Engineer: The target is a bacterial MIP18 family-like domain-containing protein: MADIEKIKQSLKEVIDPEIGMNVVDLNMIKDIEITNDVVKVKMVLTVPGCPLAAFLKEEVKRKTEEVSEGKKVTVEMLDEKWVPPNF

The starting binder is a nanobody, numbered sequentially along its chain: QVQLAESGGGLVQPGGSLRLSCSASGGVSFIGYSGWYRQAPGKQRELVASIVGKIYEETNYADSVKGRFTISRDNVEKRVYLEMNNLKPEDTAVYYCNALVQGGGYWGQGTQVTVSS

Predicted structure:
């Protein structure tokens, strides 16, 4: 029972180590695409040079997998600049 | 409730310098995001400079201020600064601090910078 809202809720548990807030509230999750076989999550980094970027990507993948009912999860890092949300 | 306070604004001649400072009430620390914005009369508020991240800090500047303005964050003094050099009349605006601190994100009330001959 994969759906976008369940995925977003799961991703609220993933904290960006540079900012200390979850990746959803930081507007880092730009798109979630669900097909029969695959869930694709598209995201941006708050700080492109962060040494923990790969770990963050893996955490996003893992948390999405938890609610994707066995579908393959891919995480695509977009090459666009992070725009801070309205704090 | 936390409040942010800017200081260091004023009237200066073209080519002059000012240093803006932002602090949070209650002595709380700044965290991952701090930014300086400005708004001139009749214009939209624009980002001037930001400092993002606590592990791999990244600074960003508006093209109009690159090379003249420097943002910094002092974790001991718990302040965010904007050092403004070689000021021009077009830098005239109210400058606002927007930052994350314990308890969330906040805006200051602003400090006026006027550059006039």
């Amino acid at each position: 029972m994969a759906d976008i809202e369940k995925i977003k809720q799961s991703l609220k548990e993933v904290i960006d180590p540079e900012i200390g807030m979850n990746v959803v509230d930081l507007n880092m999750i730009k798109d979630i695409e669900i097909t029969n076989d695959v869930v694709k999550v598209k995201m941006v980094l708050t700080v492109p040079g962060c040494p923990l970027a790969a770990f963050l990507k893996e955490e996003v993948k893992r948390k999405t997998e938890e609610v994707s009912e066995g579908k393959k999860v891919t995480v695509e890092m977009l090459d666009e600049k992070w725009v801070p949300p309205n704090f | 409730q936390v409040q942010l306070a800017e200081s260091g604004g004023g009237l200066v001649q073209p080519g002059g310098s000012l240093r803006l400072s932002c602090s949070a009430s209650g002595g709380v620390s700044f965290i991952g995001y701090s930014g300086w914005y400005r708004q001139a009369p009749g214009k939209q508020r624009e980002l001037v400079a930001s400092i993002v991240g606590k592990i791999y800090e990244e600074t960003n500047y508006a093209d109009s201020v690159k090379g003249r303005f420097t943002i910094s964050r002092d974790n001991v003094e718990k302040r965010v600064y904007l050092e403004m050099n070689n000021l021009k009349p077009e830098d005239t605006a109210v400058y606002y601090c927007n930052a994350l601190v314990q308890g969330g994100g906040y805006w200051g009330q602003g400090t006026q910078v006027t550059v006039s001959s």

Analyst: All structures and effects on binding here come from computational prediction, not laboratory measurement.

Engineer: The first trial swaps binder Gly103 to Gln in CDR3. What happens?

Analyst: The swap is predicted to be tolerated, with no real change. Neither residue makes steady contact with the target, so the added side chain seems to have nothing to engage. The starting design stays.

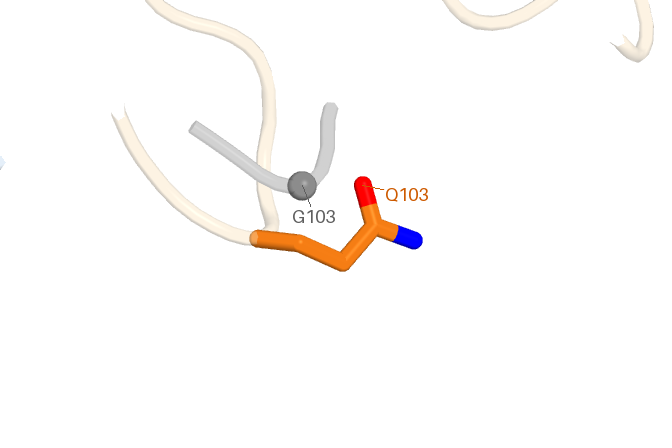
Gly103 to Gln, with the old side chain gray and the new one orange; target residues, blue in close-ups, are too distant to appear. Dashes in these pictures mark polar contacts in a single prediction; the text goes by what most predictions agree on, which may be fewer bonds.

Engineer: What about its neighbour, Gln102 to Lys?

Analyst: Predicted affinity is about the same. The swap adds a positive charge, but neither residue has a lasting partner on the target, and it is not kept.

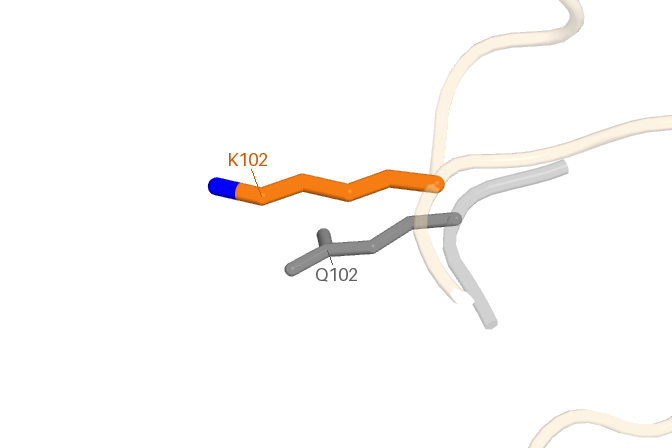
Gln102 to Lys, with no target residue near enough to draw.

Engineer: And Gly32 to Phe in CDR1, with Glu58 to Leu in CDR2?

Analyst: That pair is predicted to bind worse. Gly32 only grazes target Glu18 and Ile19, as Glu58 does target Val47 and Pro48. The variant has no reliable placement, so its contacts cannot explain the loss, and neither swap can be singled out.

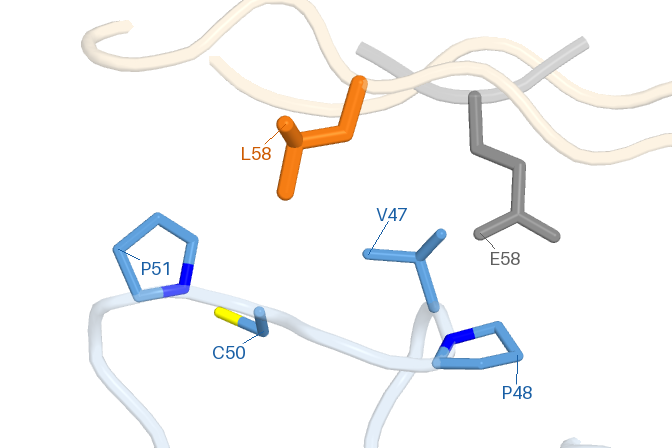
Glu58 to Leu beside target Val47, Pro48, Cys50 and Pro51.

Engineer: How do Tyr33 to Lys in CDR1 and Tyr56 to Trp in CDR2 fare together?

Analyst: Predicted affinity falls sharply. Tyr33 rests against target Trp82, Pro84 and Phe87, while Tyr56 lies on target Val47 and Gly49 and hydrogen-bonds through its backbone to Glu18. The variant's binding arrangement is uncertain. Losing an aromatic ring at 33, enlarging one at 56, or both could be responsible.

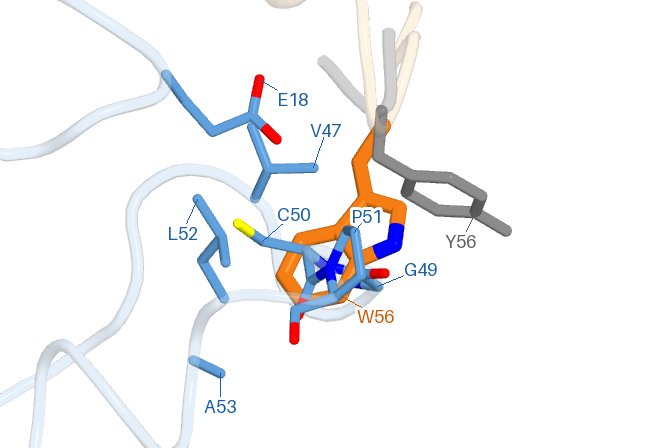
Tyr56 to Trp, overlaid on the earlier design's pose, near target Glu18, Val47, Gly49 and Pro51.

Engineer: What about Gly53 to Leu with Tyr56 to Phe, both in CDR2?

Analyst: This is a far poorer predicted binder, with no dependable pose. Gly53 lightly touches target Glu18, Ile19 and Val47, so leucine may crowd the loop there. Position 56 also loses its hydroxyl, and the two effects cannot be separated.

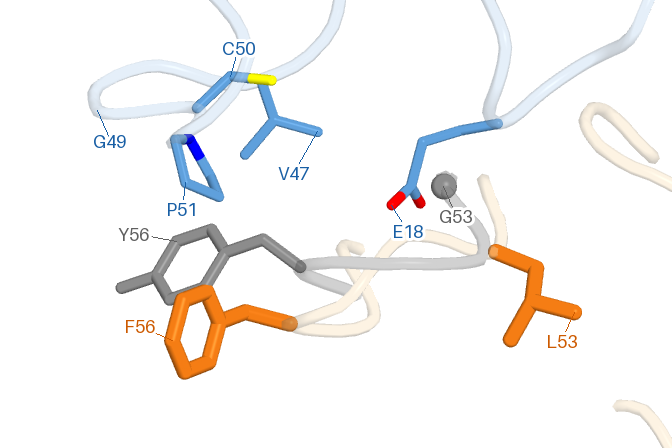
Tyr56 to Phe and Gly53 to Leu, with target Glu18, Val47, Gly49, Cys50 and Pro51.

Engineer: Next is Ile55 to His in CDR2, together with Gln102 to Lys.

Analyst: The pair is predicted to bind more tightly and becomes the best design so far. Like isoleucine, His55 packs against target Pro17 and Glu18 and bonds to Glu18 through its backbone. It trades target Pro51 for Leu52 and adds a side-chain hydrogen bond to Glu18, which isoleucine cannot make. Lys102 gains a backbone-to-backbone hydrogen bond with target Ile19. Binder Tyr33 and Val52 also pick up Ile19 while giving up some other contacts. Since Lys102 alone changes little, His55 probably matters, though the two may cooperate.

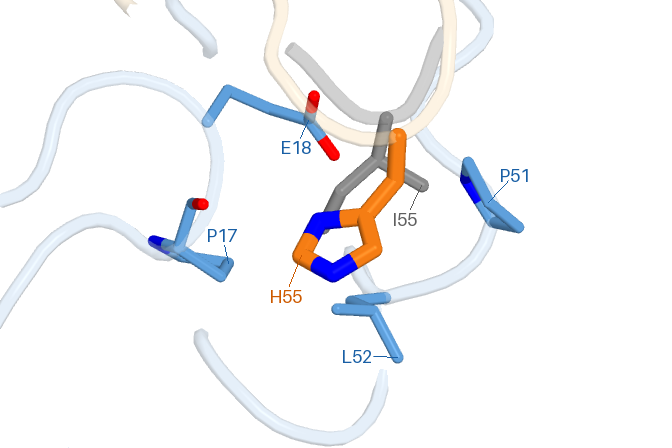
Ile55 to His among target Pro17, Glu18, Pro51 and Leu52.

Engineer: With both carried forward, what does Gly53 to Ala do?

Analyst: It is predicted to be damaging. Glycine brushes target Glu18 and Val47, alanine only Glu18, and binder Lys54 and Tyr56 each lose a backbone hydrogen bond to that glutamate. Even a methyl group may disturb the loop shape that holds it.

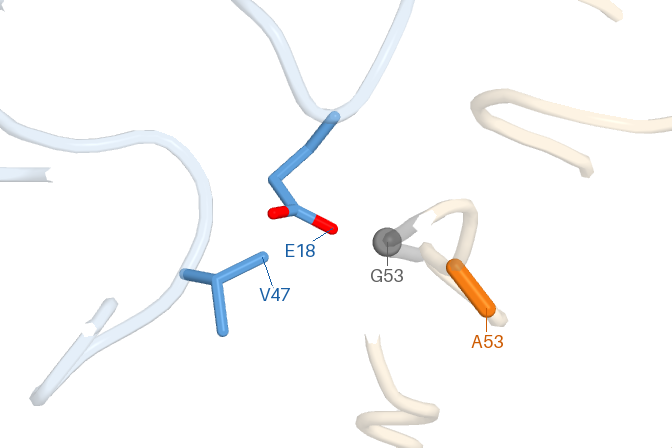
Gly53 to Ala next to target Glu18 and Val47.

Engineer: And Leu100 to Phe in CDR3?

Analyst: Predicted affinity falls. Leucine sits against target Trp82, Pro84, Pro85 and Phe87. Phenylalanine keeps the last two but otherwise turns to target Ile19, Met21 and Leu26. Although some contacts form elsewhere, binder Tyr33 and Val52 lose target Ile19, and His55 loses target Pro17. The larger ring seems to rearrange the interface without improving its fit.

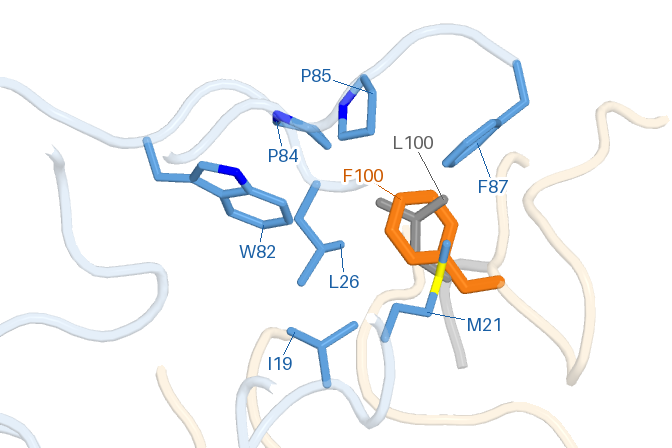
Leu100 to Phe, with target Ile19, Met21, Leu26, Trp82, Pro84, Pro85 and Phe87.

Engineer: What comes of Gly32 to Ala with Gly104 to Ile in CDR3?

Analyst: The variant is predicted to bind more weakly. Ala32 settles against target Ile19, but Ile104 loses glycine's faint contact with target Met21. Packing shifts elsewhere, with binder Tyr33 exchanging target Ile19 for Phe87. Either glycine may be needed for its small size or flexibility.

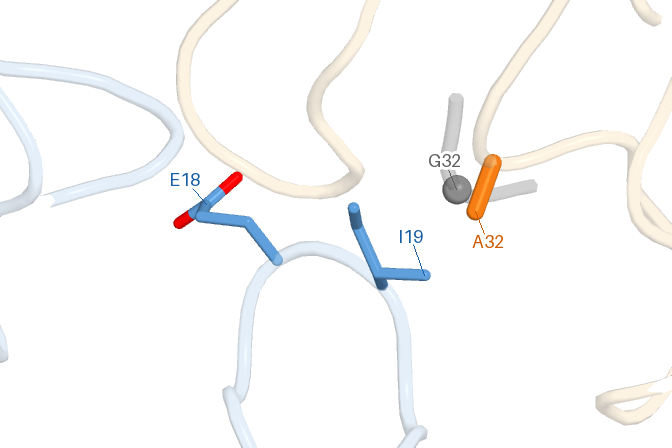
Gly32 to Ala beside target Glu18 and Ile19.

Engineer: What about Ser34 to Ala in CDR1?

Analyst: Predicted affinity rises greatly, making this the best design so far. Neither residue steadily touches the target, and the one gain, binder Leu100 against target Ile19, hardly explains so large an effect. Perhaps removing the hydroxyl improves the nanobody's internal packing and helps position its loops.

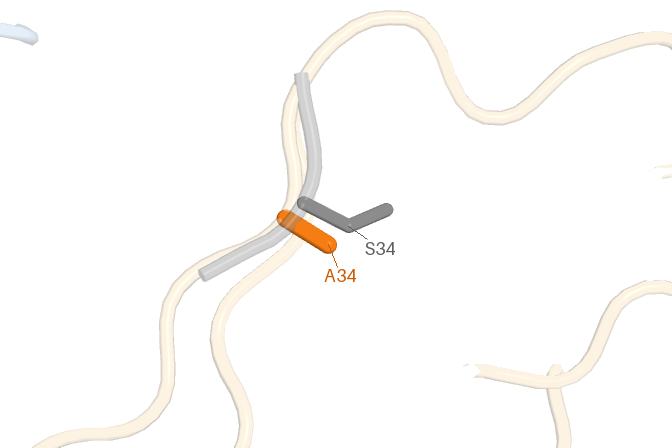
Ser34 to Ala, with no target residue within drawing range.

Engineer: Keeping Ala34, how does Gly104 to Glu fare?

Analyst: It is predicted to bind far worse. Both residues merely skim target Met21, but binder Leu100 loses target Trp82 and Pro85, and His55 loses target Pro51. A side chain here may distort CDR3, which would also fit the earlier pair containing Ile104.

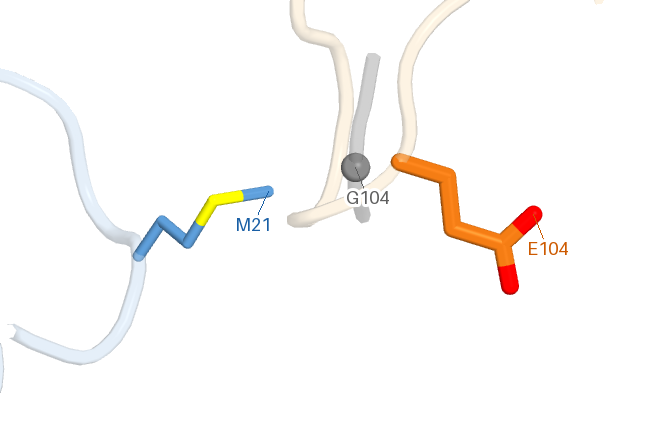
Gly104 to Glu near target Met21.

Engineer: And Glu58 to Tyr, with Val101 to Leu in CDR3?

Analyst: Together they make a poorer predicted binder. In the best design so far, Glu58 forms a salt bridge with target Lys81, whereas uncharged tyrosine leans on target Pro48. Leu101 keeps valine's light touch on target Met21 but not Ile19, and binder Leu100 loses both. The cost could lie in the missing charge pair, the altered CDR3 packing, or both.

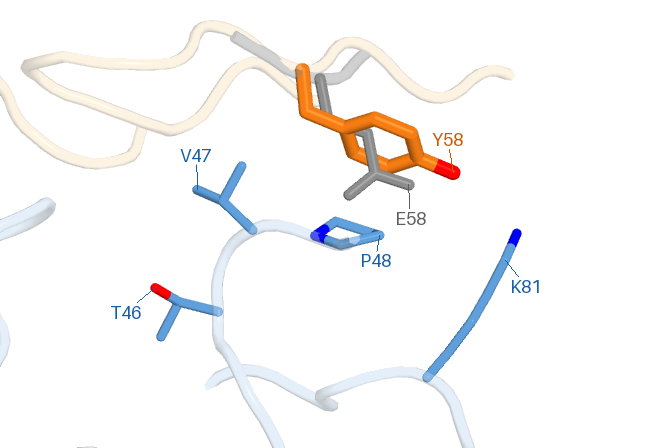
Glu58 to Tyr, with target Thr46, Val47, Pro48 and Lys81.

Engineer: What happens with Gly32 to Arg and Tyr33 to Trp?

Analyst: They are predicted to be severely damaging. Arg32 packs against target Ile19 and hydrogen-bonds to its backbone, while Trp33 keeps target Trp82 and Pro84 but exchanges Ile19 for Phe87. Meanwhile, binder Leu100 loses target Ile19, Trp82 and Pro85. The combined bulk in CDR1 may displace it from that hydrophobic surface.

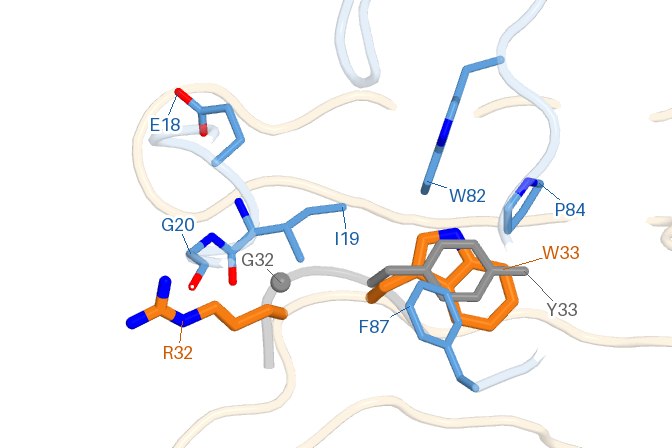
Tyr33 to Trp and Gly32 to Arg, with target Glu18, Ile19, Gly20, Trp82, Pro84 and Phe87.

Engineer: How about Lys102 to Gly?

Analyst: Predicted affinity falls. Both residues make only glancing contact with target Ile19, Gly20 and Met21, so local contacts do not explain it. Binder Tyr33 does lose target Ile19, and a more flexible CDR3 might support neighbouring contacts less well.

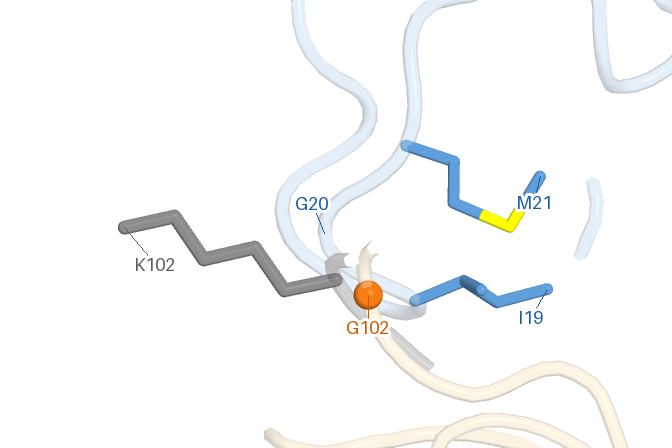
Lys102 to Gly alongside target Ile19, Gly20 and Met21.

Engineer: And Leu100 to Gln?

Analyst: That swap is predicted to weaken binding. Leucine now reaches target Ile19, Met21, Trp82, Pro85 and Phe87, but glutamine reaches only Pro84 and Pro85. A polar amide probably suits this greasy patch poorly. Taken with the phenylalanine trial, this suggests that both shape and hydrophobicity matter.

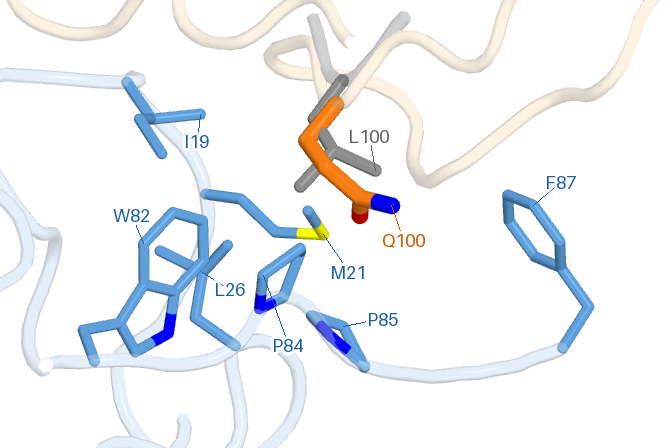
Leu100 to Gln, with target Ile19, Met21, Leu26, Trp82, Pro84, Pro85 and Phe87.

Engineer: What about Gly53 to Asn with Tyr56 to Lys?

Analyst: The pair is predicted to bind worse. Asn53 packs against target Glu18 and Val47 and hydrogen-bonds to Thr46. Lys56 lies along target Val47, Pro48 and Gly49 but lacks tyrosine's backbone bond to Glu18, and binder Val52 loses target Ile19 and Val47. The new contacts seem not to repay the disruption of CDR2, though neither swap is isolated.

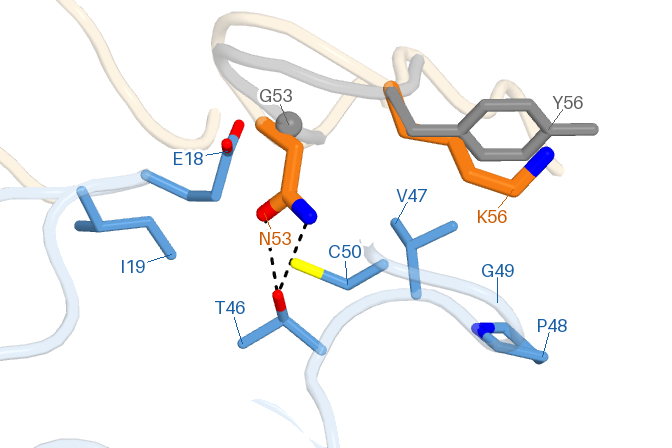
Tyr56 to Lys and Gly53 to Asn, with target Glu18, Ile19, Thr46, Val47, Pro48 and Gly49.

Engineer: Which design is best overall?

Analyst: The one carrying Ser34 to Ala, Ile55 to His and Gln102 to Lys, which has a confidently modelled interface and is predicted to bind far better than the start: QVQLAESGGGLVQPGGSLRLSCSASGGVSFIGYAGWYRQAPGKQRELVASIVGKHYEETNYADSVKGRFTISRDNVEKRVYLEMNNLKPEDTAVYYCNALVKGGGYWGQGTQVTVSS

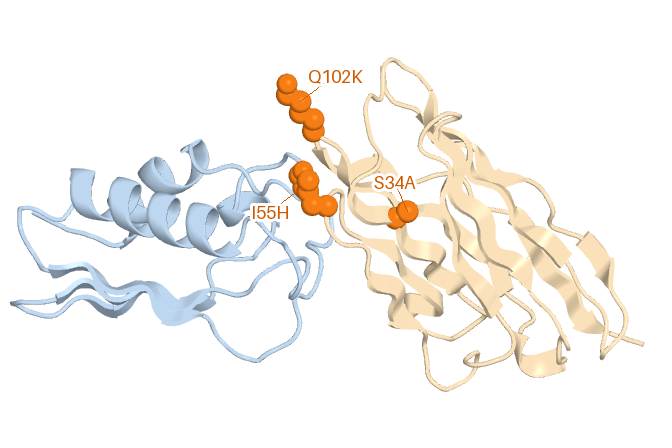
The final complex, with the target pale blue, the binder pale orange and the side chains that differ from the start as orange spheres.

Engineer: What does this target want from a binder?

Analyst: The predictions favor a CDR2 that holds target Glu18 through the backbones of Lys54, His55 and Tyr56, with a side chain at 55 that both packs and hydrogen-bonds. They also favor well-fitted hydrophobic groups: binder Tyr33 against target Ile19, Trp82 and Pro84, Val52 and Tyr56 against target Val47, and a medium-sized aliphatic Leu100 spanning target Ile19, Met21, Trp82, Pro85 and Phe87.

Polar contacts complete the modelled interface. Binder Glu58 and Asn60 engage target Lys81, while framework residues Arg45 and Trp107 hydrogen-bond to target Asn86 and the Phe87 backbone, respectively. Alanine is strongly favored over serine at binder position 34, despite making no steady contact.

The predictions argue against replacing binder Gly53 or Gly104, putting an aromatic or polar residue at 100, or using glycine at 102. Replacements at 32, 33, 56, 58 and 101 also look unfavorable, though that evidence comes only from paired swaps. Throughout, new contacts from a larger side chain tend not to help when the grip on target Glu18 or the packing around binder Leu100 suffers.